The binder covered a largely hydrophobic surface of riboflavin synthase from Actinomycetota, centred on a helix near the C-terminus and bordered by loops and shorter helices bearing charged side chains. All structures and outcomes described here were computed, and none was measured in an assay.

Target sequence: MFTGIVTSLGVVKKARARGRVLELEMEAPRLAREIEVGDSVSVNGVCLTATRTTRKAFSAQAMDETLSVTTIDSLKKGSIVNLEPAARLSDRIGGHMVQGHIDHTAPVVRIEDLEGARRIWFEPPEAVIRYLVPKGSIAIDGVSLTIVEVGRTSFQVALIPHTLEVTTLRDLSVGSVVNLEVDVMAKYVEKFVTAFNERGPAVSNDFVERDRH

Starting binder sequence: SEEELEAEADLLARAFRRAVREEVEAGRGEDPDIRLLYEDRSHDMVKRYIRKALRQRREAAEAQ

Predicted starting complex, target first:
């Protein structure tokens, strides 16, 4: 489980395809000393398992399914990535709940710099737009952000200077492709509304049965 | 109507939050998803997501 508060950047030192697996080695001196083999690490919002650690680097593997639905397959030597180790129960959650399970990729379609903020528009598929609301949360390449506006085929976020300084989002340009993870709250609400309509008006009755999926 | 949608969204938001609270009281509040749903979200945000879901169901039904 992650928070979407990214304070660590890594540099890909090695990206090697072996069959249906991409092996990654990422240089991240501070983070590498904090994690152990078997730990979960968000890499541009994708939950990967550390398979090897040294004092300055860690390795992970991305399986075929992950490669087909995320930007991980495009990583190569020299690529810079957002990194977040899995949250501990005692940690403060500054962003929102981020699972590290990408819903879809999407391109940047518009960028505007205005008075100390950068506004970025993304054009994801309808399957993602349906979960987005103004003032809601979304994770973009593992960065928890607040949605400013949702159009019919696009949505906008605003990035403050600090976020641009400490994440890869400063390097986005029109046509850049990012990983998106929708807010899990939207999915729980959808399940709840679906269950409610199938069972009729439960508002007048106590919830004796629990809808969990 | 929009008024009916808002009223339904308000009722469902209260029901959703009650259901989450009941999970916590039943001892499931240590589940990370349940704890986050309970502690970190306002009634207004829950209503925003519910309105979105209700509109989508209405639109799907009208397309029939």
């Amino acid at each position: 489980m992650f928070t979407g508060i990214v304070t660590s950047l890594g540099v890909v030192k090695k990206a090697r395809a072996r069959g249906r697996v991409l092996e990654l080695e990422m240089e991240a001196p501070r983070l590498a000393r904090e994690i152990e083999v078997g730990d979960s690490v968000s890499v541009n919002g994708v939950c990967l398992t550390a398979t090897r650690t040294t004092r300055k680097a860690f390795s992970a593997q991305a399986m075929d399914e992950t490669l087909s639905v995320t930007t991980i397959d495009s990583l190569k030597k020299g690529s810079i990535v957002n990194l977040e180790p899995a949250a501990r129960l005692s940690d403060r959650i500054g962003g929102h709940m981020v699972q590290g399970h990408i819903d879809h990729t999407a391109p940047v379609v518009r960028i505007e710099d205005l008075e100390g903020a950068r506004r970025i528009w993304f054009e994801p598929p309808e399957a993602v737009i349906r979960y987005l609301v103004p003032k809601g949360s979304i994770a973009i390449d593992g960065v928890s952000l607040t949605i400013v506006e949702v159009g019919r085929t696009s949505f906008q976020v605003a990035l403050i200077p600090h976020t641009l300084e400490v994440t890869t989002l400063r390097d986005l340009s029109v046509g850049s492709v990012v990983n998106l993870e929708v807010d899990v709250m939207a999915k729980y609400v959808e399940k709840f509304v679906t269950a409610f309509n199938e069972r009729g008006p439960a508002v007048s009755n106590d919830f004796v049965e629990r809808d969990r999926h | 109507s929009e008024e009916e949608l808002e009223a339904e969204a308000d009722l469902l938001a209260r029901a959703f939050r009650r259901a989450v609270r009941e999970e916590v009281e039943a001892g499931r509040g240590e589940d990370p998803d349940i704890r986050l749903l309970y502690e970190d979200r306002s009634h207004d945000m829950v209503k925003r997501y519910i309105r979105k879901a209700l509109r989508q169901r209405r639109e799907a039904a009208e397309a029939q």

The binder was a 64-residue, three-helix minibinder. In the starting model, its first helix lay against target Tyr188, Phe192 and Phe196, its second met target Met97, Met185 and Tyr188, and its third ran between the target's central helix and the segment from Ile129 to Lys135. Each trial edited the best design so far, termed the reference, and was compared with it.

## Trial 1: Tyr49Ile

According to the prediction, Tyr49Ile made the binder far worse at holding the target. In the reference, this third-helix tyrosine lay among target Val133, Met185, Ala186 and Val189 and hydrogen-bonded to Asp183. The variant could not be placed reliably on the target, so its contacts were unknown. A shorter, β-branched side chain probably could not fill a site suited to a flat ring. Tyr49 was retained.

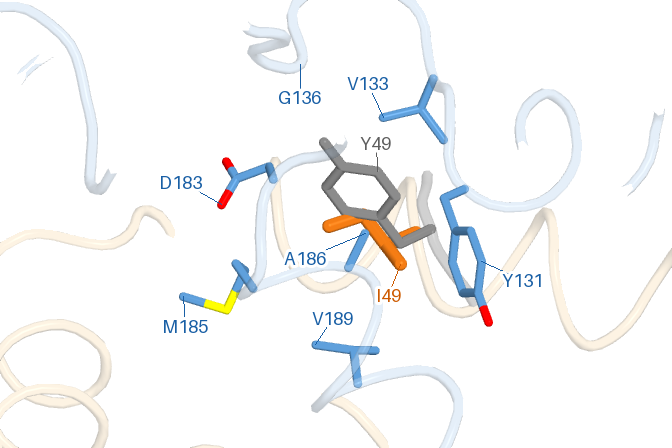
Tyr49Ile is shown with the old side chain in gray, the new one in orange and target residues, including Val133, Asp183, Met185 and Val189, in blue. The close-ups each come from a single predicted structure, whose polar contacts are dashed; the text goes by what most predictions agree on, which may be fewer bonds.

## Trial 2: Ile50Val/Gln56Leu

Per the model, Ile50Val/Gln56Leu probably raised affinity for the target. In the binder's third helix, Ile50 had touched target Val189 and Val193, whereas the smaller valine reached only Val189 in this model. Leu56 gave up the glutamine's hydrogen bond to the backbone of target Arg130 but still rested against that residue, and binder Ile34 newly met target Val208. Leucine may have suited the aliphatic stem of the arginine, or valine may have let the binder settle differently, but the effects were not separated. Both edits were carried forward.

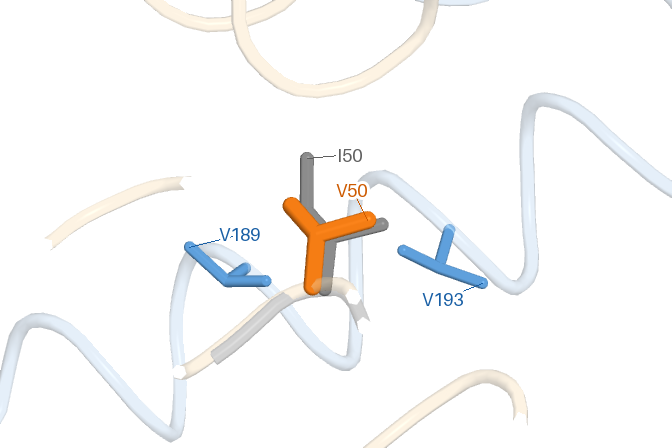
Ile50Val is shown beside target Val189 and Val193.

## Trial 3: Leu36Tyr

Compared with the reference, Leu36Tyr ranked better in the calculation. The leucine, in the second helix, had made nonpolar contacts with target Met1, Ile93 and Met97. Tyrosine stayed against Met97, extended to target Val184 and Met185, and hydrogen-bonded to Asp183. A ring tipped with a hydroxyl plausibly matched this hydrophobic patch and its adjoining carboxylate, outweighing the loss of contact between binder Phe16 and target Met185. The variant became the reference.

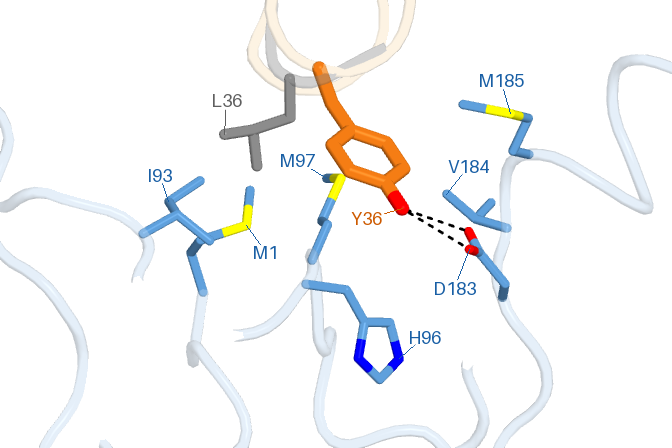
Leu36Tyr is shown with target residues including Ile93, Met97, Asp183 and Met185.

## Trial 4: Leu11Phe/Arg57Gln

With Leu11Phe/Arg57Gln in place, predicted binding was about the same as for the reference. Leu11, in the first helix, had made no lasting contact, while phenylalanine reached target Phe196. In the third helix, Gln57 hydrogen-bonded to target Asn197, which the arginine had simply leaned against. Binder Arg35 also gained a hydrogen bond to the backbone of target Leu89. These added contacts brought no evident benefit, and neither edit was kept.

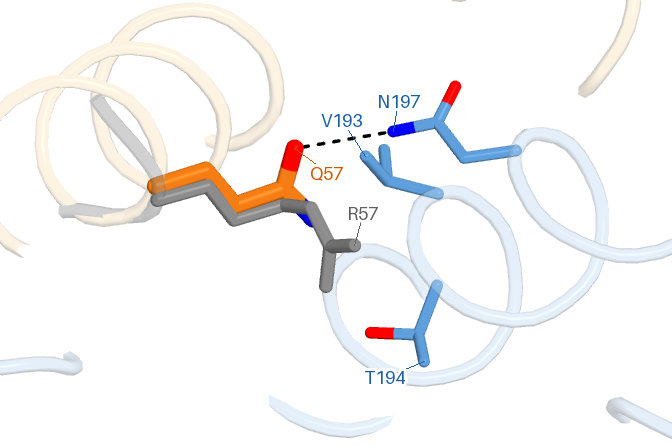
Arg57Gln is shown near target Val193, Thr194 and Asn197.

## Trial 5: Asp40Lys/Arg41Gly

Incorporating Asp40Lys/Arg41Gly was predicted to increase affinity. Asp40, at the end of the second helix, had lacked a steady partner, whereas lysine lay along target Ile93 and hydrogen-bonded to its backbone. In the following binder loop, Arg41 had only grazed target His96, and glycine only grazed Met185. The gain could have come from the lysine, from removal of either original side chain, or from the freedom glycine gives a turn, and this trial could not distinguish among them. Both edits entered the reference.

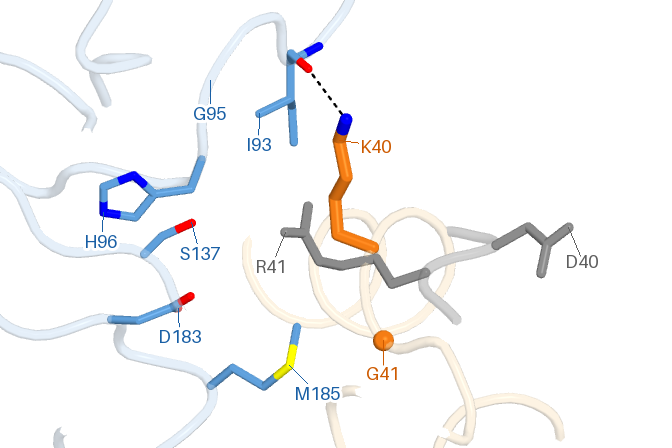
Asp40Lys and Arg41Gly are shown with target residues including Ile93, His96 and Met185.

## Trial 6: Arg57Gln

The likely effect of Arg57Gln alone, as modelled, was that binding became neither stronger nor weaker. In this reference, the arginine made only glancing contact with target Val193, Thr194 and Asn197. Glutamine again hydrogen-bonded to Asn197, but such a bond at the rim of an interface may do little more than replace bonds to water. Arg57 was retained.

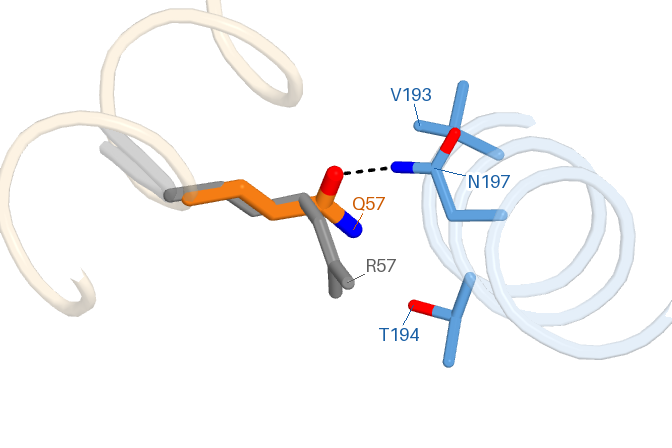
Arg57Gln is shown with target Val193, Thr194 and Asn197.

## Trial 7: Ala15His/Asp31Ile

The prediction indicated that Ala15His/Asp31Ile left the binder no better or worse at holding the target. In the first helix, histidine preserved the alanine's contact with target Phe192 and added Phe196 and Pro201. In the loop after that helix, isoleucine removed the salt bridge from Asp31 to target Arg212 and found no stable partner. Binder Ala19 also lost touch with target Ser204. Gains and losses may have cancelled, or each may have mattered little. The pair was not carried forward.

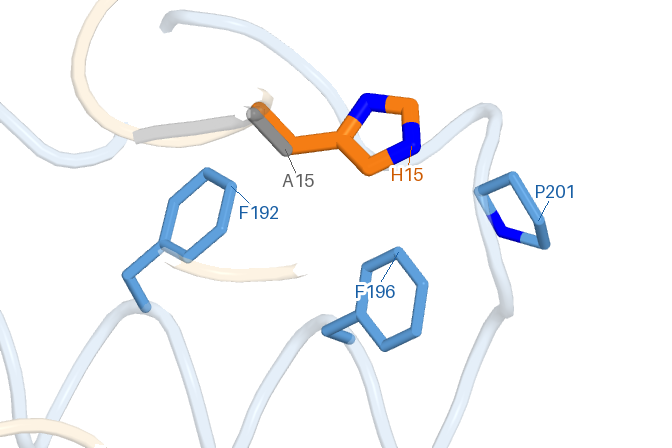
Ala15His is shown beside target Phe192, Phe196 and Pro201.

## Trial 8: Gly41Tyr/Arg48Trp

In the model, Gly41Tyr/Arg48Trp probably lowered affinity. Tyr41 lay against target Met185, which glycine had scarcely reached, and hydrogen-bonded to Asp183. In the third helix, Trp48 kept the arginine's contacts with target Val133 and Lys135, added Gly136 and removed a positive charge close to Lys135.

The surrounding interface shifted as well. Binder Phe16 and Val46 gained contact with target Met185 while binder Tyr36 lost it, and binder Ala19 and Met45 parted from target Ser204 and Lys135, respectively. The added bulk may have disturbed a better arrangement, although neither edit could be blamed individually. The reference was unchanged.

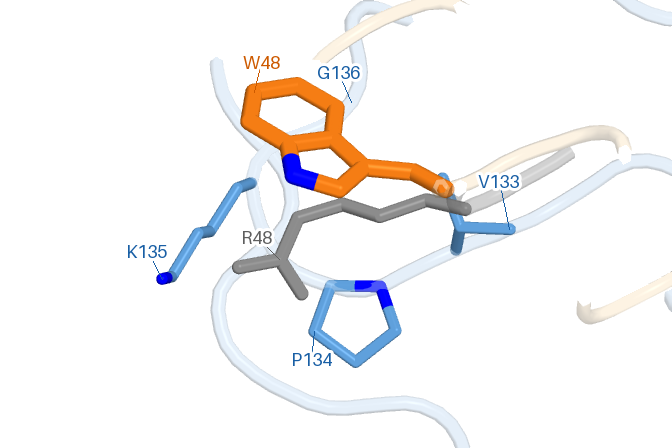
Arg48Trp is shown against target Val133, Pro134, Lys135 and Gly136.

## Trial 9: Val46Leu

Set against the reference, Val46Leu was computed to be equivalent. The valine, in the third helix, had only brushed target Met185 and Val189, and the longer leucine made firmer contact with Met185. Binder Tyr36, Leu37 and Tyr49 already surrounded that methionine, perhaps leaving little to gain from further burial. Val46 was retained.

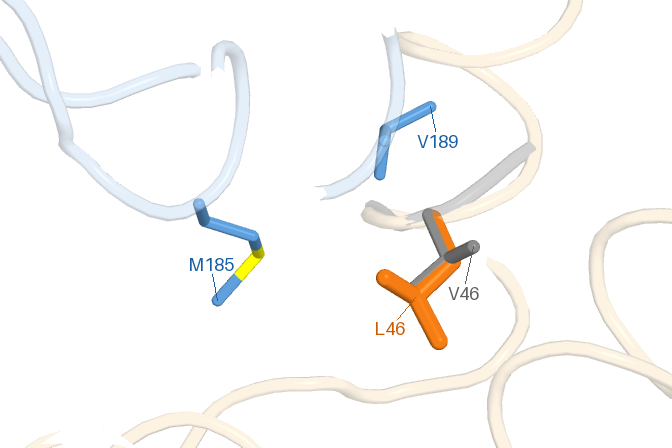
Val46Leu is shown with target Met185 and Val189.

## Trial 10: Pro32Leu

With Pro32Leu, modelled binding remained about as strong as for the reference. The proline, at the start of the second helix, had been marginally in contact with target Met1, Leu89 and Met97, whereas leucine settled against Met1 and Leu89. Elsewhere, binder Glu22 gained a hydrogen bond to target Asn205, and binder Ala19 lost contact with target Ser204. Extra hydrophobic contact at this edge appeared to offer no net advantage, and the edit was dropped.

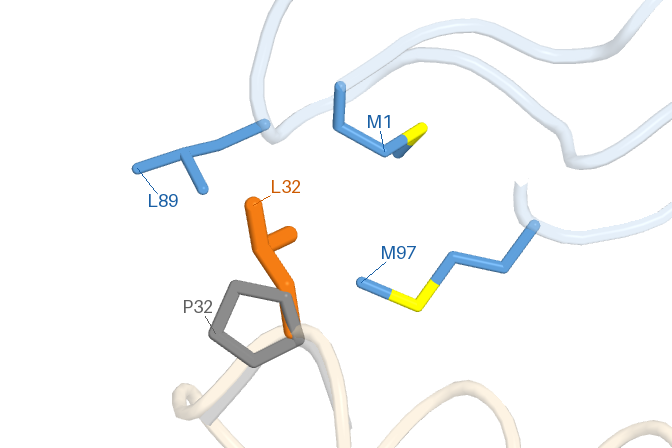
Pro32Leu is shown near target Met1, Leu89 and Met97.

## Trial 11: Lys40Ser

Introducing Lys40Ser was predicted not to alter affinity. Serine lost both the lysine's packing against target Ile93 and its hydrogen bond to that backbone, and only skimmed Met185. The lysine's contacts therefore seemed dispensable, suggesting that the gain in trial 5 owed more to the removal of Asp40, to Arg41Gly, or to both. Lys40 stayed in the reference.

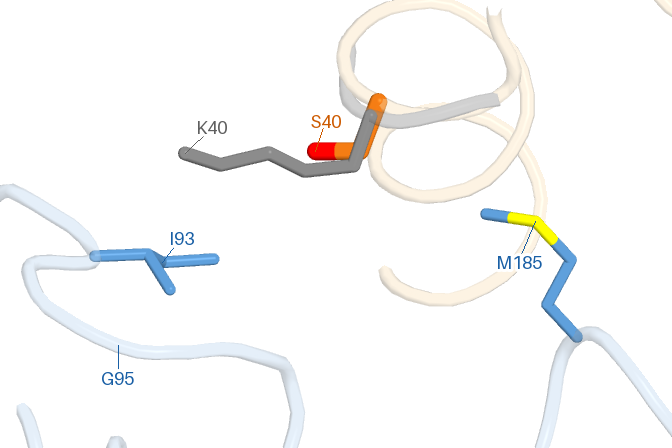
Lys40Ser is shown with target Ile93, Gly95 and Met185.

## Trial 12: Glu23Ser

The computed effect of Glu23Ser was that binding grew neither stronger nor weaker. The glutamate, in the first helix, had rested on target Asn205 close to the like charge of Glu209. Serine removed both the charge and the contact, leaving a faint touch on target Val208. Any repulsion was presumably mild, or its relief was offset by the lost packing. Glu23 was retained.

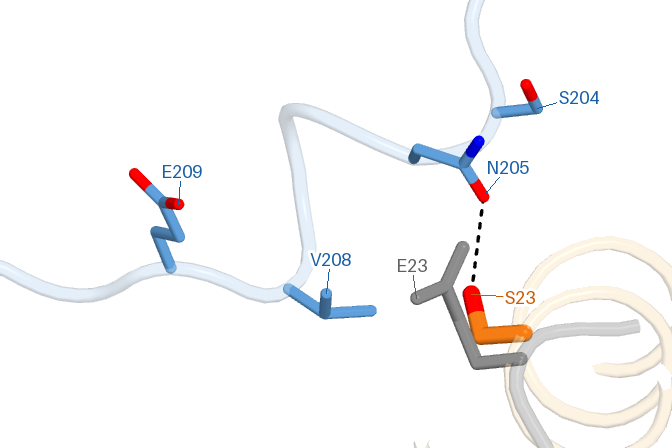
Glu23Ser is shown beside target Ser204, Asn205, Val208 and Glu209.

## Trial 13: Glu22Tyr/Tyr49His

According to the prediction, Glu22Tyr/Tyr49His made the binder no better or worse at holding the target. Glu22, in the first helix, had hardly reached target Ser204, and tyrosine there made no persistent contact. His49 preserved the packing of Tyr49 against target Val133, Met185, Ala186 and Val189, while binder Met45 shifted from target Lys135 to Gly136 and Met185.

In this reference, Tyr49 no longer showed its initial hydrogen bond to target Asp183. Together with trial 1, this suggested that a flat ring mattered more than the hydroxyl, although histidine was not tested alone. Neither edit was kept.

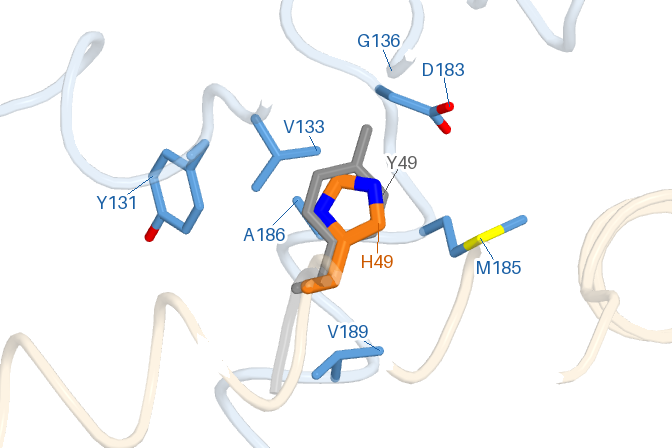
Tyr49His is shown among target residues including Val133, Met185, Ala186 and Val189.

## Trial 14: Leu56Trp

Per the model, Leu56Trp probably did not change affinity. Tryptophan lay against target Arg130, as leucine had, and also reached Glu126. The larger ring apparently gained little from these flexible, charged neighbours, and Leu56 was retained.

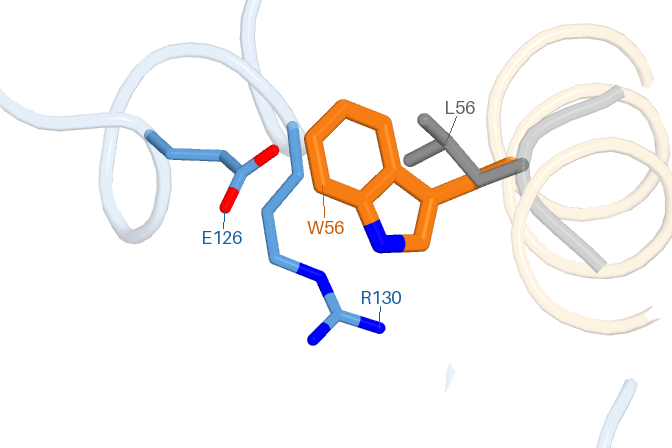
Leu56Trp is shown with target Glu126 and Arg130.

## Trial 15: Leu11Glu/Glu23Leu

Relative to the reference, Leu11Glu/Glu23Leu ranked as equivalent in the calculation. Neither leucine nor glutamate at binder position 11 engaged the target steadily. Leu23 kept the contact with target Asn205, added Val208 and removed the charge near Glu209, while binder Ala19 lost contact with target Ser204. As with serine, neutralising position 23 brought no apparent benefit. The edits were not adopted.

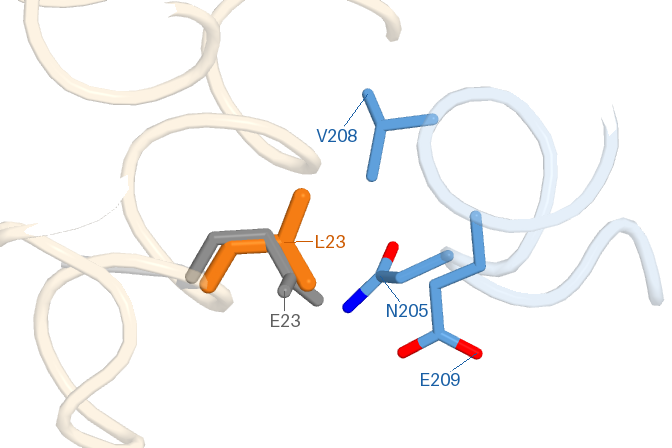
Glu23Leu is shown beside target Asn205, Val208 and Glu209.

## Final design

The best design overall was that of trial 5, which carried Leu36Tyr/Asp40Lys/Arg41Gly/Ile50Val/Gln56Leu. It ranked far above the starting design, and its interface was predicted with confidence.

Final binder sequence: SEEELEAEADLLARAFRRAVREEVEAGRGEDPDIRYLYEKGSHDMVKRYVRKALRLRREAAEAQ

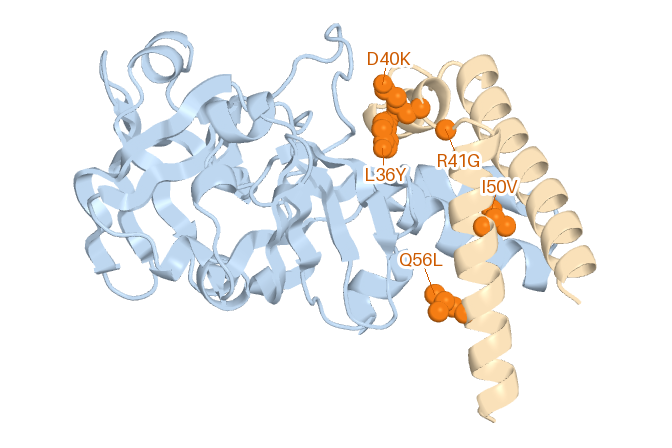
The final complex is shown with the target in pale blue, the binder in pale orange and the side chains that differ from the start as orange spheres.

## What the predictions favored

The modelled interface rested on hydrophobic coverage of the target helix from Val184 to Phe196, supplied by binder Leu12, Ala15, Phe16, Tyr36, Leu37, Tyr49, Val50 and Ala53. Around it, binder Asp33 hydrogen-bonded to target Tyr188, binder Arg35 and Lys52 bonded to the target backbone, and binder Arg28 and Asp31 formed salt bridges with target Glu209 and Arg212. Most of these positions were not varied individually.

The clearest preferences were for a flat ring at binder position 49, where tyrosine or histidine served, and for tyrosine over leucine at position 36, within reach of target Asp183. The predictions also favored valine at binder position 50 paired with a nonpolar residue at 56, and lysine or serine at 40 paired with glycine at 41. Binder positions 11, 23, 32, 46 and 57 tolerated the edits tried, but added contacts there brought no evident gain. The changes to avoid, on these predictions, were isoleucine in place of the ring at 49 and bulky aromatic residues introduced together at 41 and 48.